The target is an acylphosphatase from Lentisphaerota: MKIQYEAYLVKITGRVTGVGFRYCTRDFVGQFSEVRGYVRNVASGEVEVLLQGKKEHLDVILAWLAHGPSYARVDEIKINIIPLSDELGYFKIK

The starting binder is an antibody Fv: VH: EVQLQQSGPELEKPGASVKISCMASGYNFTDSAINWVKQSNGKSLEWIGNIYPDTGKTRYNQKFKDKATLTVDKSSSTAYMQLKSLTSEDSAVYYCARSFAFEDLQPPLDYWGQGTSVTVSS VL: DIVMTQSPATLSVTPGDRVSLSCRASQSVGILLHWYQQKSHESPRLLIKYASVSVIPSRFSGSGSGSDFTLSINSVEPEDVGVYYCQNSYSDTYTFGSGTKLEIK

The two are predicted to dock like this:
């Protein structure tokens, strides 16, 4: 069986810094133990999420990010498809 | 490869019921929701509802909650939709479609069955 | 329910044209908007997910967020004939647009 892996670099803007966004993201993504990458603050109101994993798992994670966690307001999301990398560890806050 | 194989065409009289099947293969059946979509007049698409095989939880478009009943048989990896009290307005093609969903989060419909034609005589 | 309005209803084109299909939501859906293609006698298939992520490397691209979305075809080919649907997955009731039929002149 061929498992399709994908990787995305996701840029999120809005009220997404200082509201527990990174911790909620790590907790949600952690439910998919094979997903690799990170979440980090880039600037005030800007968060970057790198995701690599099985297509189906990433589809759920993208749906979650588009709604955002409680107390966050996701104003804009940009998703870029990126090459797979062998150098990514398990999902963490960076 | 992911496949959704639907049961064959149905021709029924008004007032009857019909049960359409959707057999899934090529993935873990309990990891995804099965959605049902009605296509009327060869164009209009309406989401009927979905079912999560793991829990049996269903969600229905309010328009269809008194018309359709969604069930699953996990042992055969098969989802079912029963349509009751058929009228000519129920004549349509019905699709099952997969979303790899988690609780109330529903990604797009990534795999579709071939469709099942239901014709209700006048 | 969130109403998805697609325009035009029918688009007649010449092979090689660059075309754009519009989808508007009655309220913001963020990027929870997906595009499907249905060719004659076939099931719908997913083309674009999350407004802009192409499922299959192709001449199709998507753009937009919130309530105003576009599907673009950079050079139409005869095999692109069919109906294109947008679909929101933001609300509790997932809704489709009425479709744009793409045909060759």
């Amino acid at each position: 069986m061929k498992i399709q892996y994908e990787a995305y670099l996701v840029k999120i803007t809005g009220r997404v810094t200082g509201v527990g966004f990174r911790y909620c993201t790590r907790d949600f993504v952690g439910q998919f133990s094979e997903v690799r990458g990170y979440v980090r603050n880039v600037a005030s109101g800007e968060v970057e999420v790198l995701l690599q994993g099985k297509k189906e798992h990433l589809d759920v994670i993208l749906a979650w990010l588009a709604h955002g966690p409680s107390y966050a307001r996701v104003d804009e999301i940009k998703i870029n498809i990126i090459p797979l990398s062998d150098e990514l560890g398990y999902f963490k806050i960076k | 490869e992911v496949q959704l194989q639907q049961s064959g065409p149905e021709l029924e009289k008004p007032g009857a019921s019909v049960k359409i099947s959707c057999m899934a293969s090529g993935y873990n059946f309990t990891d995804s929701a099965i959605n049902w979509v009605k296509q009327s007049n060869g164009k209009s698409l309406e989401w009927i509802g979905n079912i999560y095989p793991d829990t049996g939880k269903t969600r229905y478009n309010q328009k269809f909650k008194d018309k359709a009943t969604l069930t699953v048989d996990k042992s055969s990896s098969t989802a079912y939709m029963q349509l009751k009290s058929l009228t000519s307005e129920d004549s349509a093609v019905y699709y099952c479609a997969r979303s790899f969903a988690f609780e109330d989060l529903q990604p797009p419909l990534d795999y579709w069955g071939q469709g099942t034609s239901v014709t209700v005589s006048s | 329910d969130i109403v998805m309005t697609q325009s035009p209803a029918t688009l007649s084109v010449t092979p090689g044209d660059r075309v754009s299909l519009s989808c508007r939501a009655s309220q913001s859906v963020g990027i929870l908007l997906h595009w499907y293609q249905q060719k004659s006698h076939e099931s719908p298939r997913l083309l674009i997910k999350y407004a802009s992520v192409s499922v299959i490397p192709s001449r199709f691209s998507g753009s937009g967020s919130g309530s105003d979305f576009t599907l673009s075809i950079n050079s139409v080919e005869p095999e692109d004939v069919g109906v294109y649907y947008c679909q929101n997955s933001y609300s509790d009731t997932y809704t489709f647009g009425s479709g744009t039929k793409l045909e060759i002149k």

The site centres on the target helix running from K55 to H67, which offers acidic E56 and D59, then nonpolar V60, L62, A63 and A66. The heavy chain's CDR-H3 spans this helix and a neighbouring patch around target F28. The light chain reaches from the helix to target strand residues E6, Y8, I77, I79 and I81.

Binder residues are always labelled heavy or light, with sequential numbering along each chain. All structures and binding changes here are computed predictions, not measurements. Each variant is compared with the parent sequence, meaning the best design so far.

## Variant 1

Heavy F102P, heavy P107G and light Y50I are predicted to weaken binding greatly. In the parent, heavy F102 and heavy P107 both cover target V60, while light Y50 hydrogen-bonds to the backbone of target D59. The variant cannot be placed reliably, but removing a ring and relocating a proline could both shrink and reshape CDR-H3's contact surface.

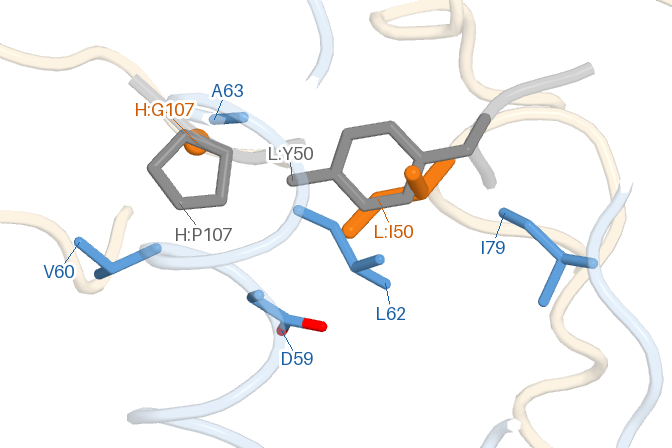
Light Y50I and heavy P107G near target D59, V60 and L62, with old side chains gray, new ones orange and target residues blue. Each close-up shows one of several predicted models, with close polar atoms joined by dashes; only those that persist from model to model count as bonds in the text.

## Variant 2

With heavy G26M, heavy F100R and heavy L105E, predicted affinity falls sharply. The parent's heavy F100 lies against target E56, H57 and V60, and heavy L105 against target F28, A63 and W64. The new contacts are uncertain, though putting charges on these partly nonpolar surfaces may cost favorable interactions with water.

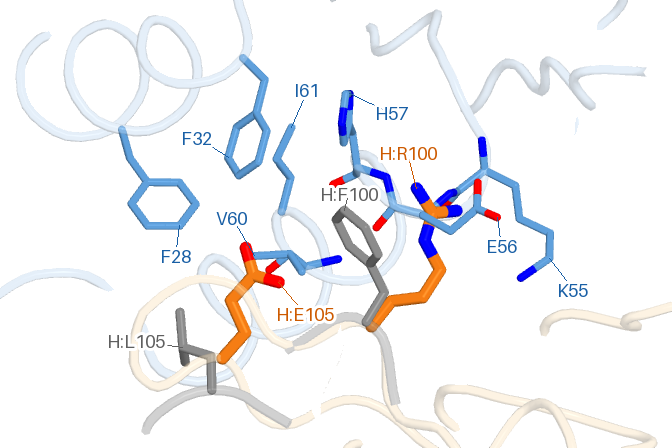
Heavy L105E and heavy F100R, overlaid on the parent's pose near target F28, E56 and V60.

## Variant 3

Heavy F100N, light Y50L and light Y90T score far below the parent. The original aromatic rings line the target helix from E56 to H67. No dependable binding geometry emerges without them, and the loss cannot be assigned to any one ring.

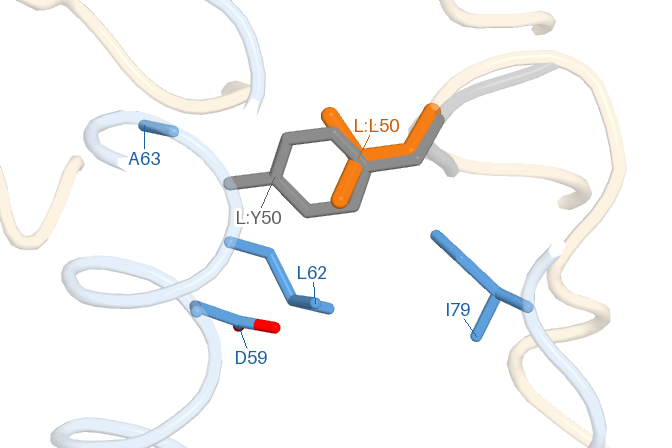
Light Y50L, superimposed on the parent's pose beside target D59, L62 and A63.

## Variant 4

The combination of heavy F102V, light L32Y and light S52L is predicted to be very harmful. Valine may be too short to bridge target F28 and V60 as heavy F102 does, and tyrosine adds bulk where light L32 meets target A63, A66 and H67. Both are guesses, since the modelled complex is unreliable.

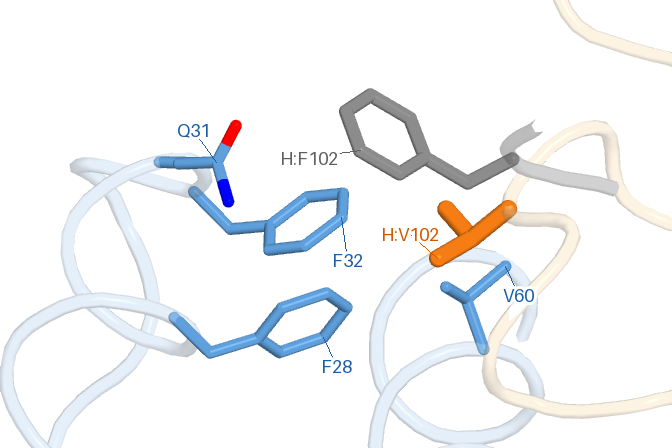
Heavy F102V, placed on the parent's pose by target F28, Q31, F32 and V60.

## Variant 5

Predicted affinity is much lower with heavy R98N, heavy F102W and light Y90L. Asparagine cannot keep the salt bridge from heavy R98 to target E56, and tryptophan may be too large for the space heavy F102 occupies. There is no trustworthy placement to tell these possibilities apart.

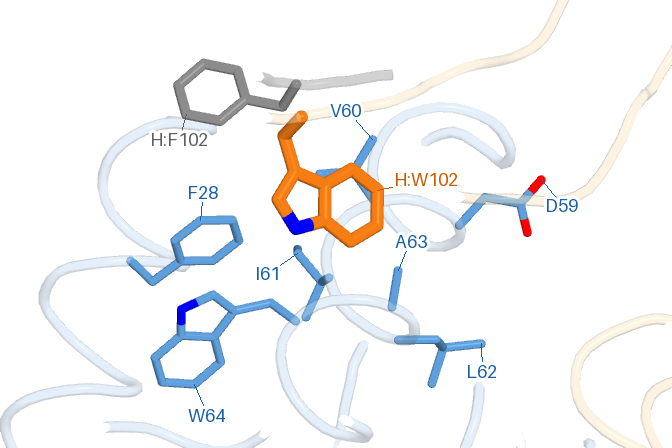
Heavy F102W, overlaid on the parent's pose among target F28, V60 and W64.

## Variant 6

Heavy F100Y, light G30S and light Y90R are predicted to strengthen binding. Heavy Y100 keeps the ring contacts with target E56, H57 and V60 and adds a hydrogen bond to that histidine. Light S30 now grazes target A66, while light R90 touches target H67 more lightly than the tyrosine does. The added hydroxyl on heavy Y100 may contribute, though its effect is not isolated. All three mutations enter the parent sequence.

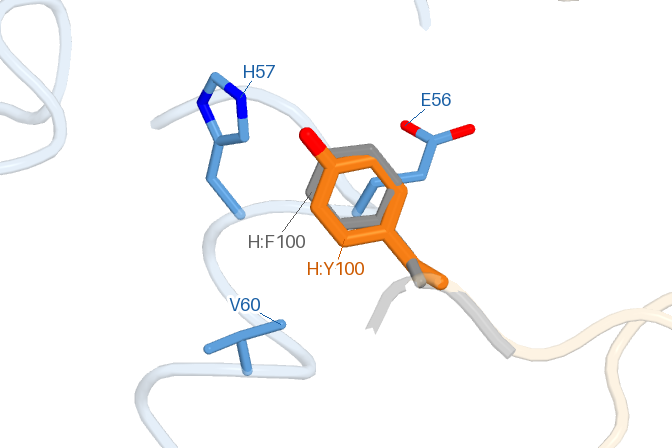
Heavy F100Y beside target E56, H57 and V60.

## Variant 7

Heavy Y111D, light I31Y and light Y50H together make predicted affinity fall steeply. Light Y31 gains hydrogen bonds to the backbone of target L62 and A66, but light H50 keeps only target L62, losing D59 and A63. Heavy P107 also loses target D59, and heavy D111 makes no lasting contact. The new hydrogen bonds apparently do not make up for the disturbed fit.

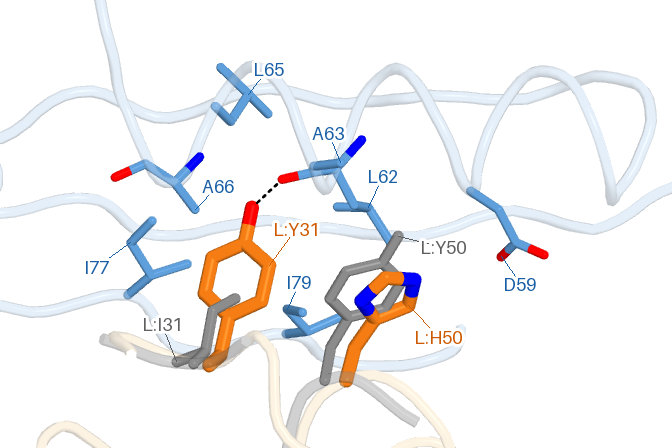
Light I31Y and light Y50H near target D59, L62, A66 and I79.

## Variant 8

The variant carrying heavy Y100H, heavy Y111F and light V53T scores far below the parent. Its position on the target is unresolved. Histidine offers a smaller ring to target V60, and threonine puts a hydroxyl where light V53 meets target Y8, I79 and I81, so reduced hydrophobic contact is a plausible cause.

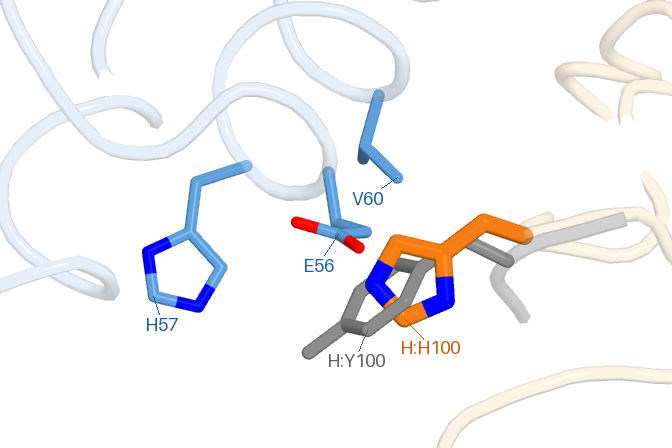
Heavy Y100H, superimposed on the parent's pose near target E56, H57 and V60.

## Variant 9

Heavy F102M, light S52R and light V53A are predicted to weaken binding severely. Flexible methionine replaces a flat ring against target F28, Q31, F32 and V60, while alanine has less reach toward the target strands than valine. Shape may matter as much as hydrophobicity, although the new contacts cannot be established.

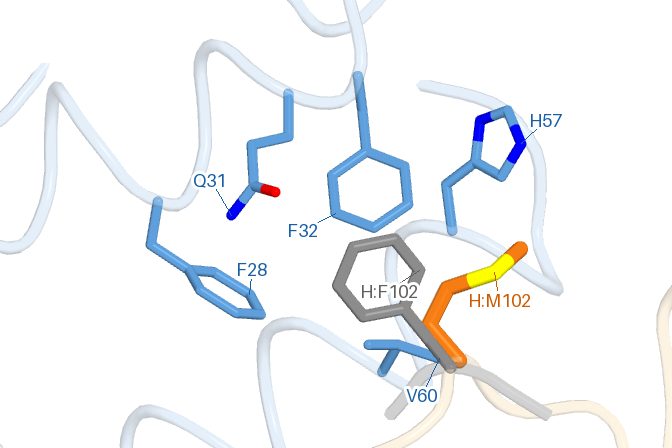
Heavy F102M, laid over the parent's pose by target F28, F32 and V60.

## Variant 10

With heavy F102L, light Y50N and light R90I, predicted affinity is far lower. Heavy L102 retains target F28, F32 and V60 but loses Q31, and light N50 holds only target L62. Light I90 just brushes target H67, and the salt bridge from heavy D110 to target K55 disappears. The cost may be spread across the interface.

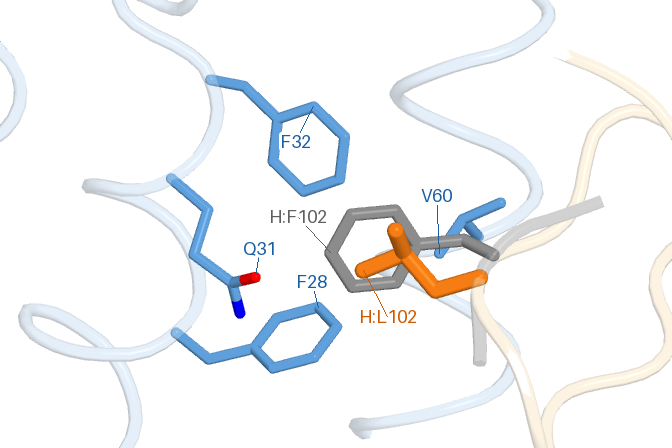
Heavy F102L with target F28, Q31, F32 and V60.

## Variant 11

Heavy L105Y, light I31V and light S52A are predicted to be harmful. Heavy Y105 adds target H67 to the leucine's contacts, but the shorter light V31 keeps only target I77, giving up A66 and I79. Light A52 loses a faint contact with target I79. Either the trimmed light chain or the bulkier tyrosine could be responsible.

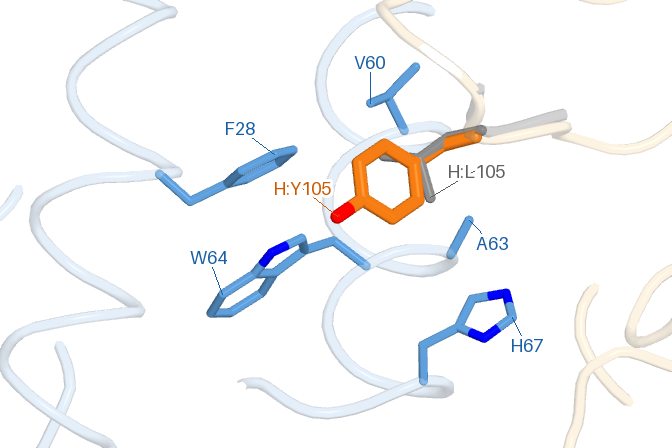
Heavy L105Y among target F28, A63, W64 and H67.

## Variant 12

Predicted affinity falls a long way with heavy Y100H, light Y50L and light R90N. These replace the tyrosines that hydrogen-bond to target H57 and the D59 backbone. The resulting complex is too uncertain to show which change matters.

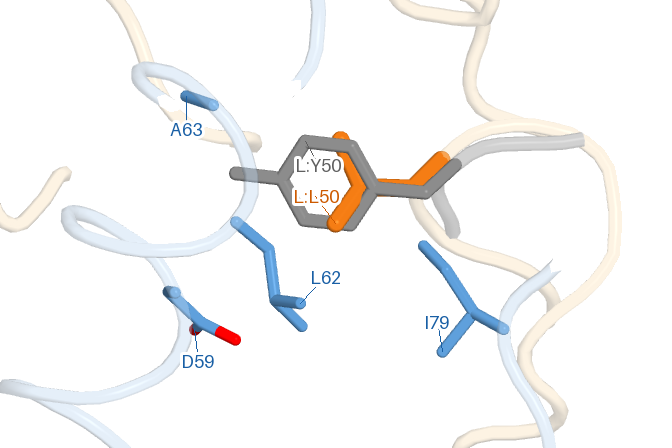
Light Y50L beside target D59, L62, A63 and I79.

## Variant 13

Heavy A33S, heavy L105I and heavy P107L score above the parent. Heavy L107 covers target D59 and V60 as proline does, while heavy I105 keeps target F28 but loses A63 and W64. Heavy S33 has no persistent target contact. Light R90 settles against target H67, and heavy Y100 loses target H57, hydrogen bond included.

These contacts do not readily explain the gain, though replacing proline may let the loop sit more comfortably. This variant becomes the parent sequence.

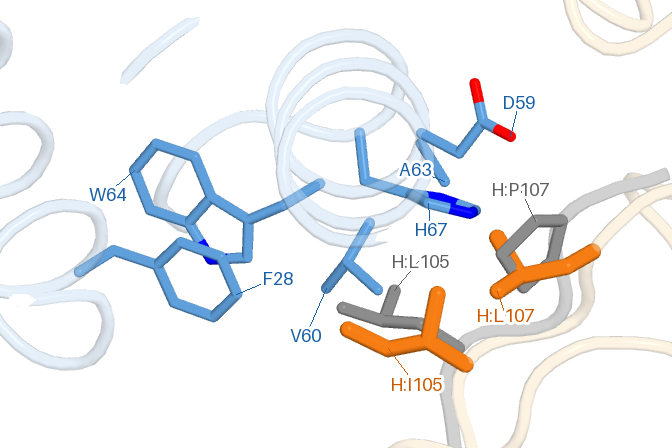
Heavy L105I and heavy P107L near target F28, D59, V60 and W64.

## Variant 14

Predicted affinity is lower with heavy I34M, heavy F102H and light V53I. Heavy H102 keeps target V60 but loses F28 and F32, suggesting that a polar ring suits this aromatic patch poorly. Light I53 loses target I81 despite being larger, and light I31 loses target I79. Heavy M34 makes no regular contact.

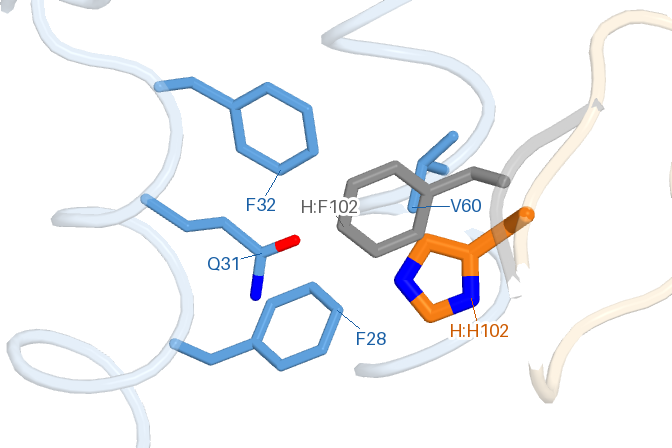
Heavy F102H next to target F28, F32 and V60.

## Variant 15

Light L32F, light K49R and light Y50H are predicted to weaken binding. Light F32 meets the same residues as leucine, and light R49 preserves the salt bridges to target E6 and D59 while adding a hydrogen bond to target Y8. However, light H50 loses target L62, A63 and the backbone hydrogen bond. Light I31 and light R90 also lose contacts, so the light chain may fit less closely overall.

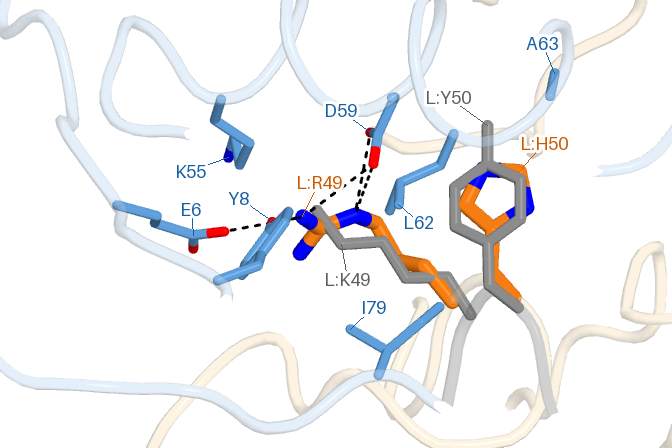
Light K49R and light Y50H with target E6, Y8, D59 and L62.

## Variant 16

Together, heavy F102L, heavy L107E and light S30A are predicted to be strongly harmful. No reliable arrangement emerges, but in the parent heavy L107 lies on target D59 and V60, where glutamate would probably be repelled by the aspartate. Losing the heavy F102 ring may add to the cost.

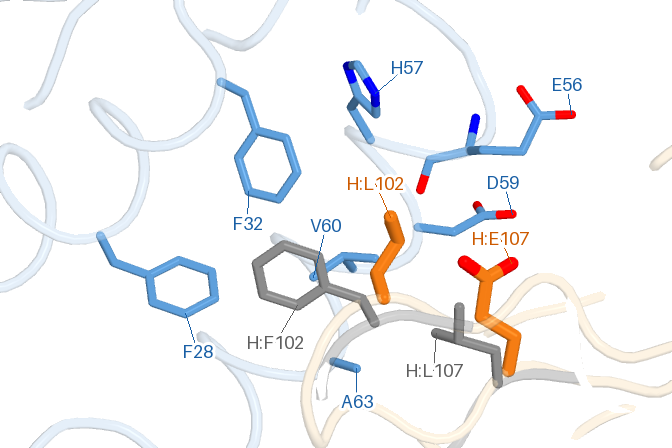
Heavy L107E and heavy F102L, overlaid on the parent's pose near target F28, D59 and V60.

## Variant 17

Heavy Y100F, light Y50A and light V53I are predicted to be roughly neutral, and the parent sequence stays. Heavy F100 keeps target E56 and V60, so the hydroxyl looks dispensable here. Light A50 gives up the tyrosine's helix contacts, light I53 loses target I81, and light K49 loses its salt bridge to target E6. Light R90 gains a hydrogen bond to target H67, but that hardly explains why so much loss is tolerated.

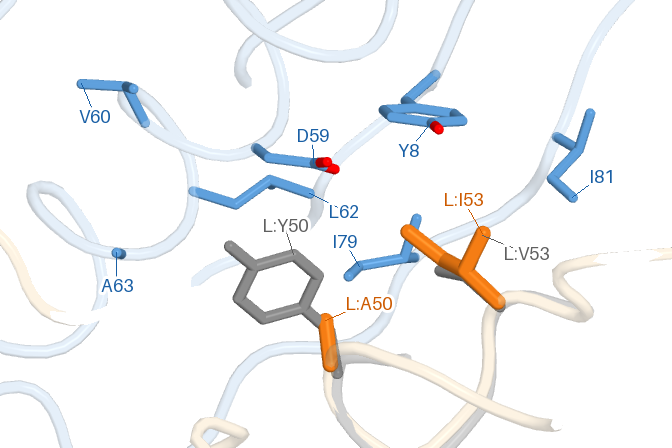
Light V53I and light Y50A near target Y8, D59, I79 and I81.

## Variant 18

Heavy I105Y, light S30R and light Y50G score far below the parent. Heavy Y105 adds target V60 and W64, and light R30 reaches target A66 and hydrogen-bonds to the V74 backbone. Light G50 loses the helix contacts. Since alanine is tolerated there, the missing ring alone is an unlikely explanation; glycine's flexibility or the larger side chains elsewhere may be the problem.

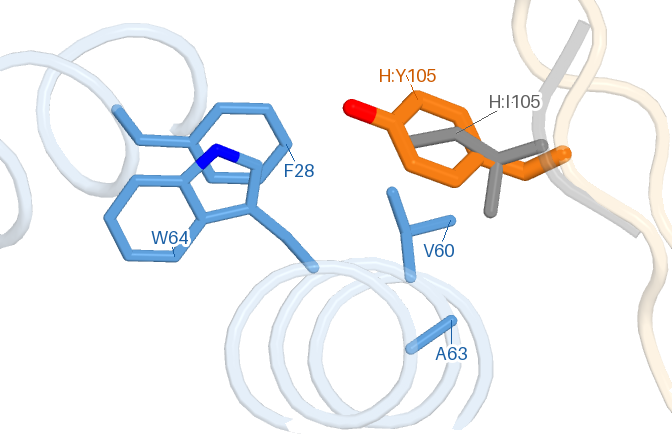
Heavy I105Y among target F28, V60, A63 and W64.

## What the predictions favor

The best design overall is variant 13: VH: EVQLQQSGPELEKPGASVKISCMASGYNFTDSSINWVKQSNGKSLEWIGNIYPDTGKTRYNQKFKDKATLTVDKSSSTAYMQLKSLTSEDSAVYYCARSYAFEDIQLPLDYWGQGTSVTVSS VL: DIVMTQSPATLSVTPGDRVSLSCRASQSVSILLHWYQQKSHESPRLLIKYASVSVIPSRFSGSGSGSDFTLSINSVEPEDVGVYYCQNSRSDTYTFGSGTKLEIK

It carries heavy A33S, F100Y, L105I and P107L, plus light G30S and Y90R, and its predicted affinity is far higher than the starting design's.

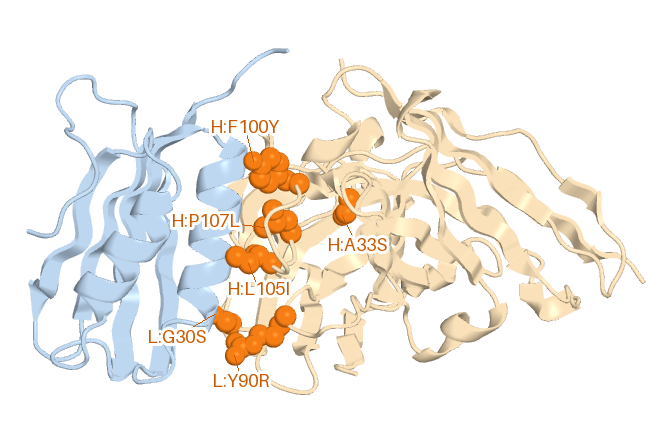
The whole final complex, with the target pale blue, the binder pale orange and side chains that differ from the start as orange spheres.

The predictions favor a hydrophobic CDR-H3 around target V60 and F28, though every preference is inferred from grouped mutations. That means phenylalanine at heavy 102, where every replacement appears in a lower-scoring variant, and tyrosine or phenylalanine at heavy 100. Aliphatic residues suit heavy 105 and 107, with isoleucine and leucine the best pairing tried.

On the other half of the site, the favored design keeps aliphatic light I31 and light V53 against the target strands, light L32 against target A63, A66 and H67, and a positive charge at light 49 by target E6 and D59. Light Y50 fits the helix, although alanine is tolerated in one combination, and light R90 rests against target H67.

The predictions argue against putting charges or small polar residues at the hydrophobic CDR-H3 positions, especially an acid beside target D59. They also disfavor tyrosine at heavy 105 and shorter or more polar side chains facing the target strands. Extra hydrogen bonds are no guarantee of higher predicted affinity, so preserve the nonpolar fit first.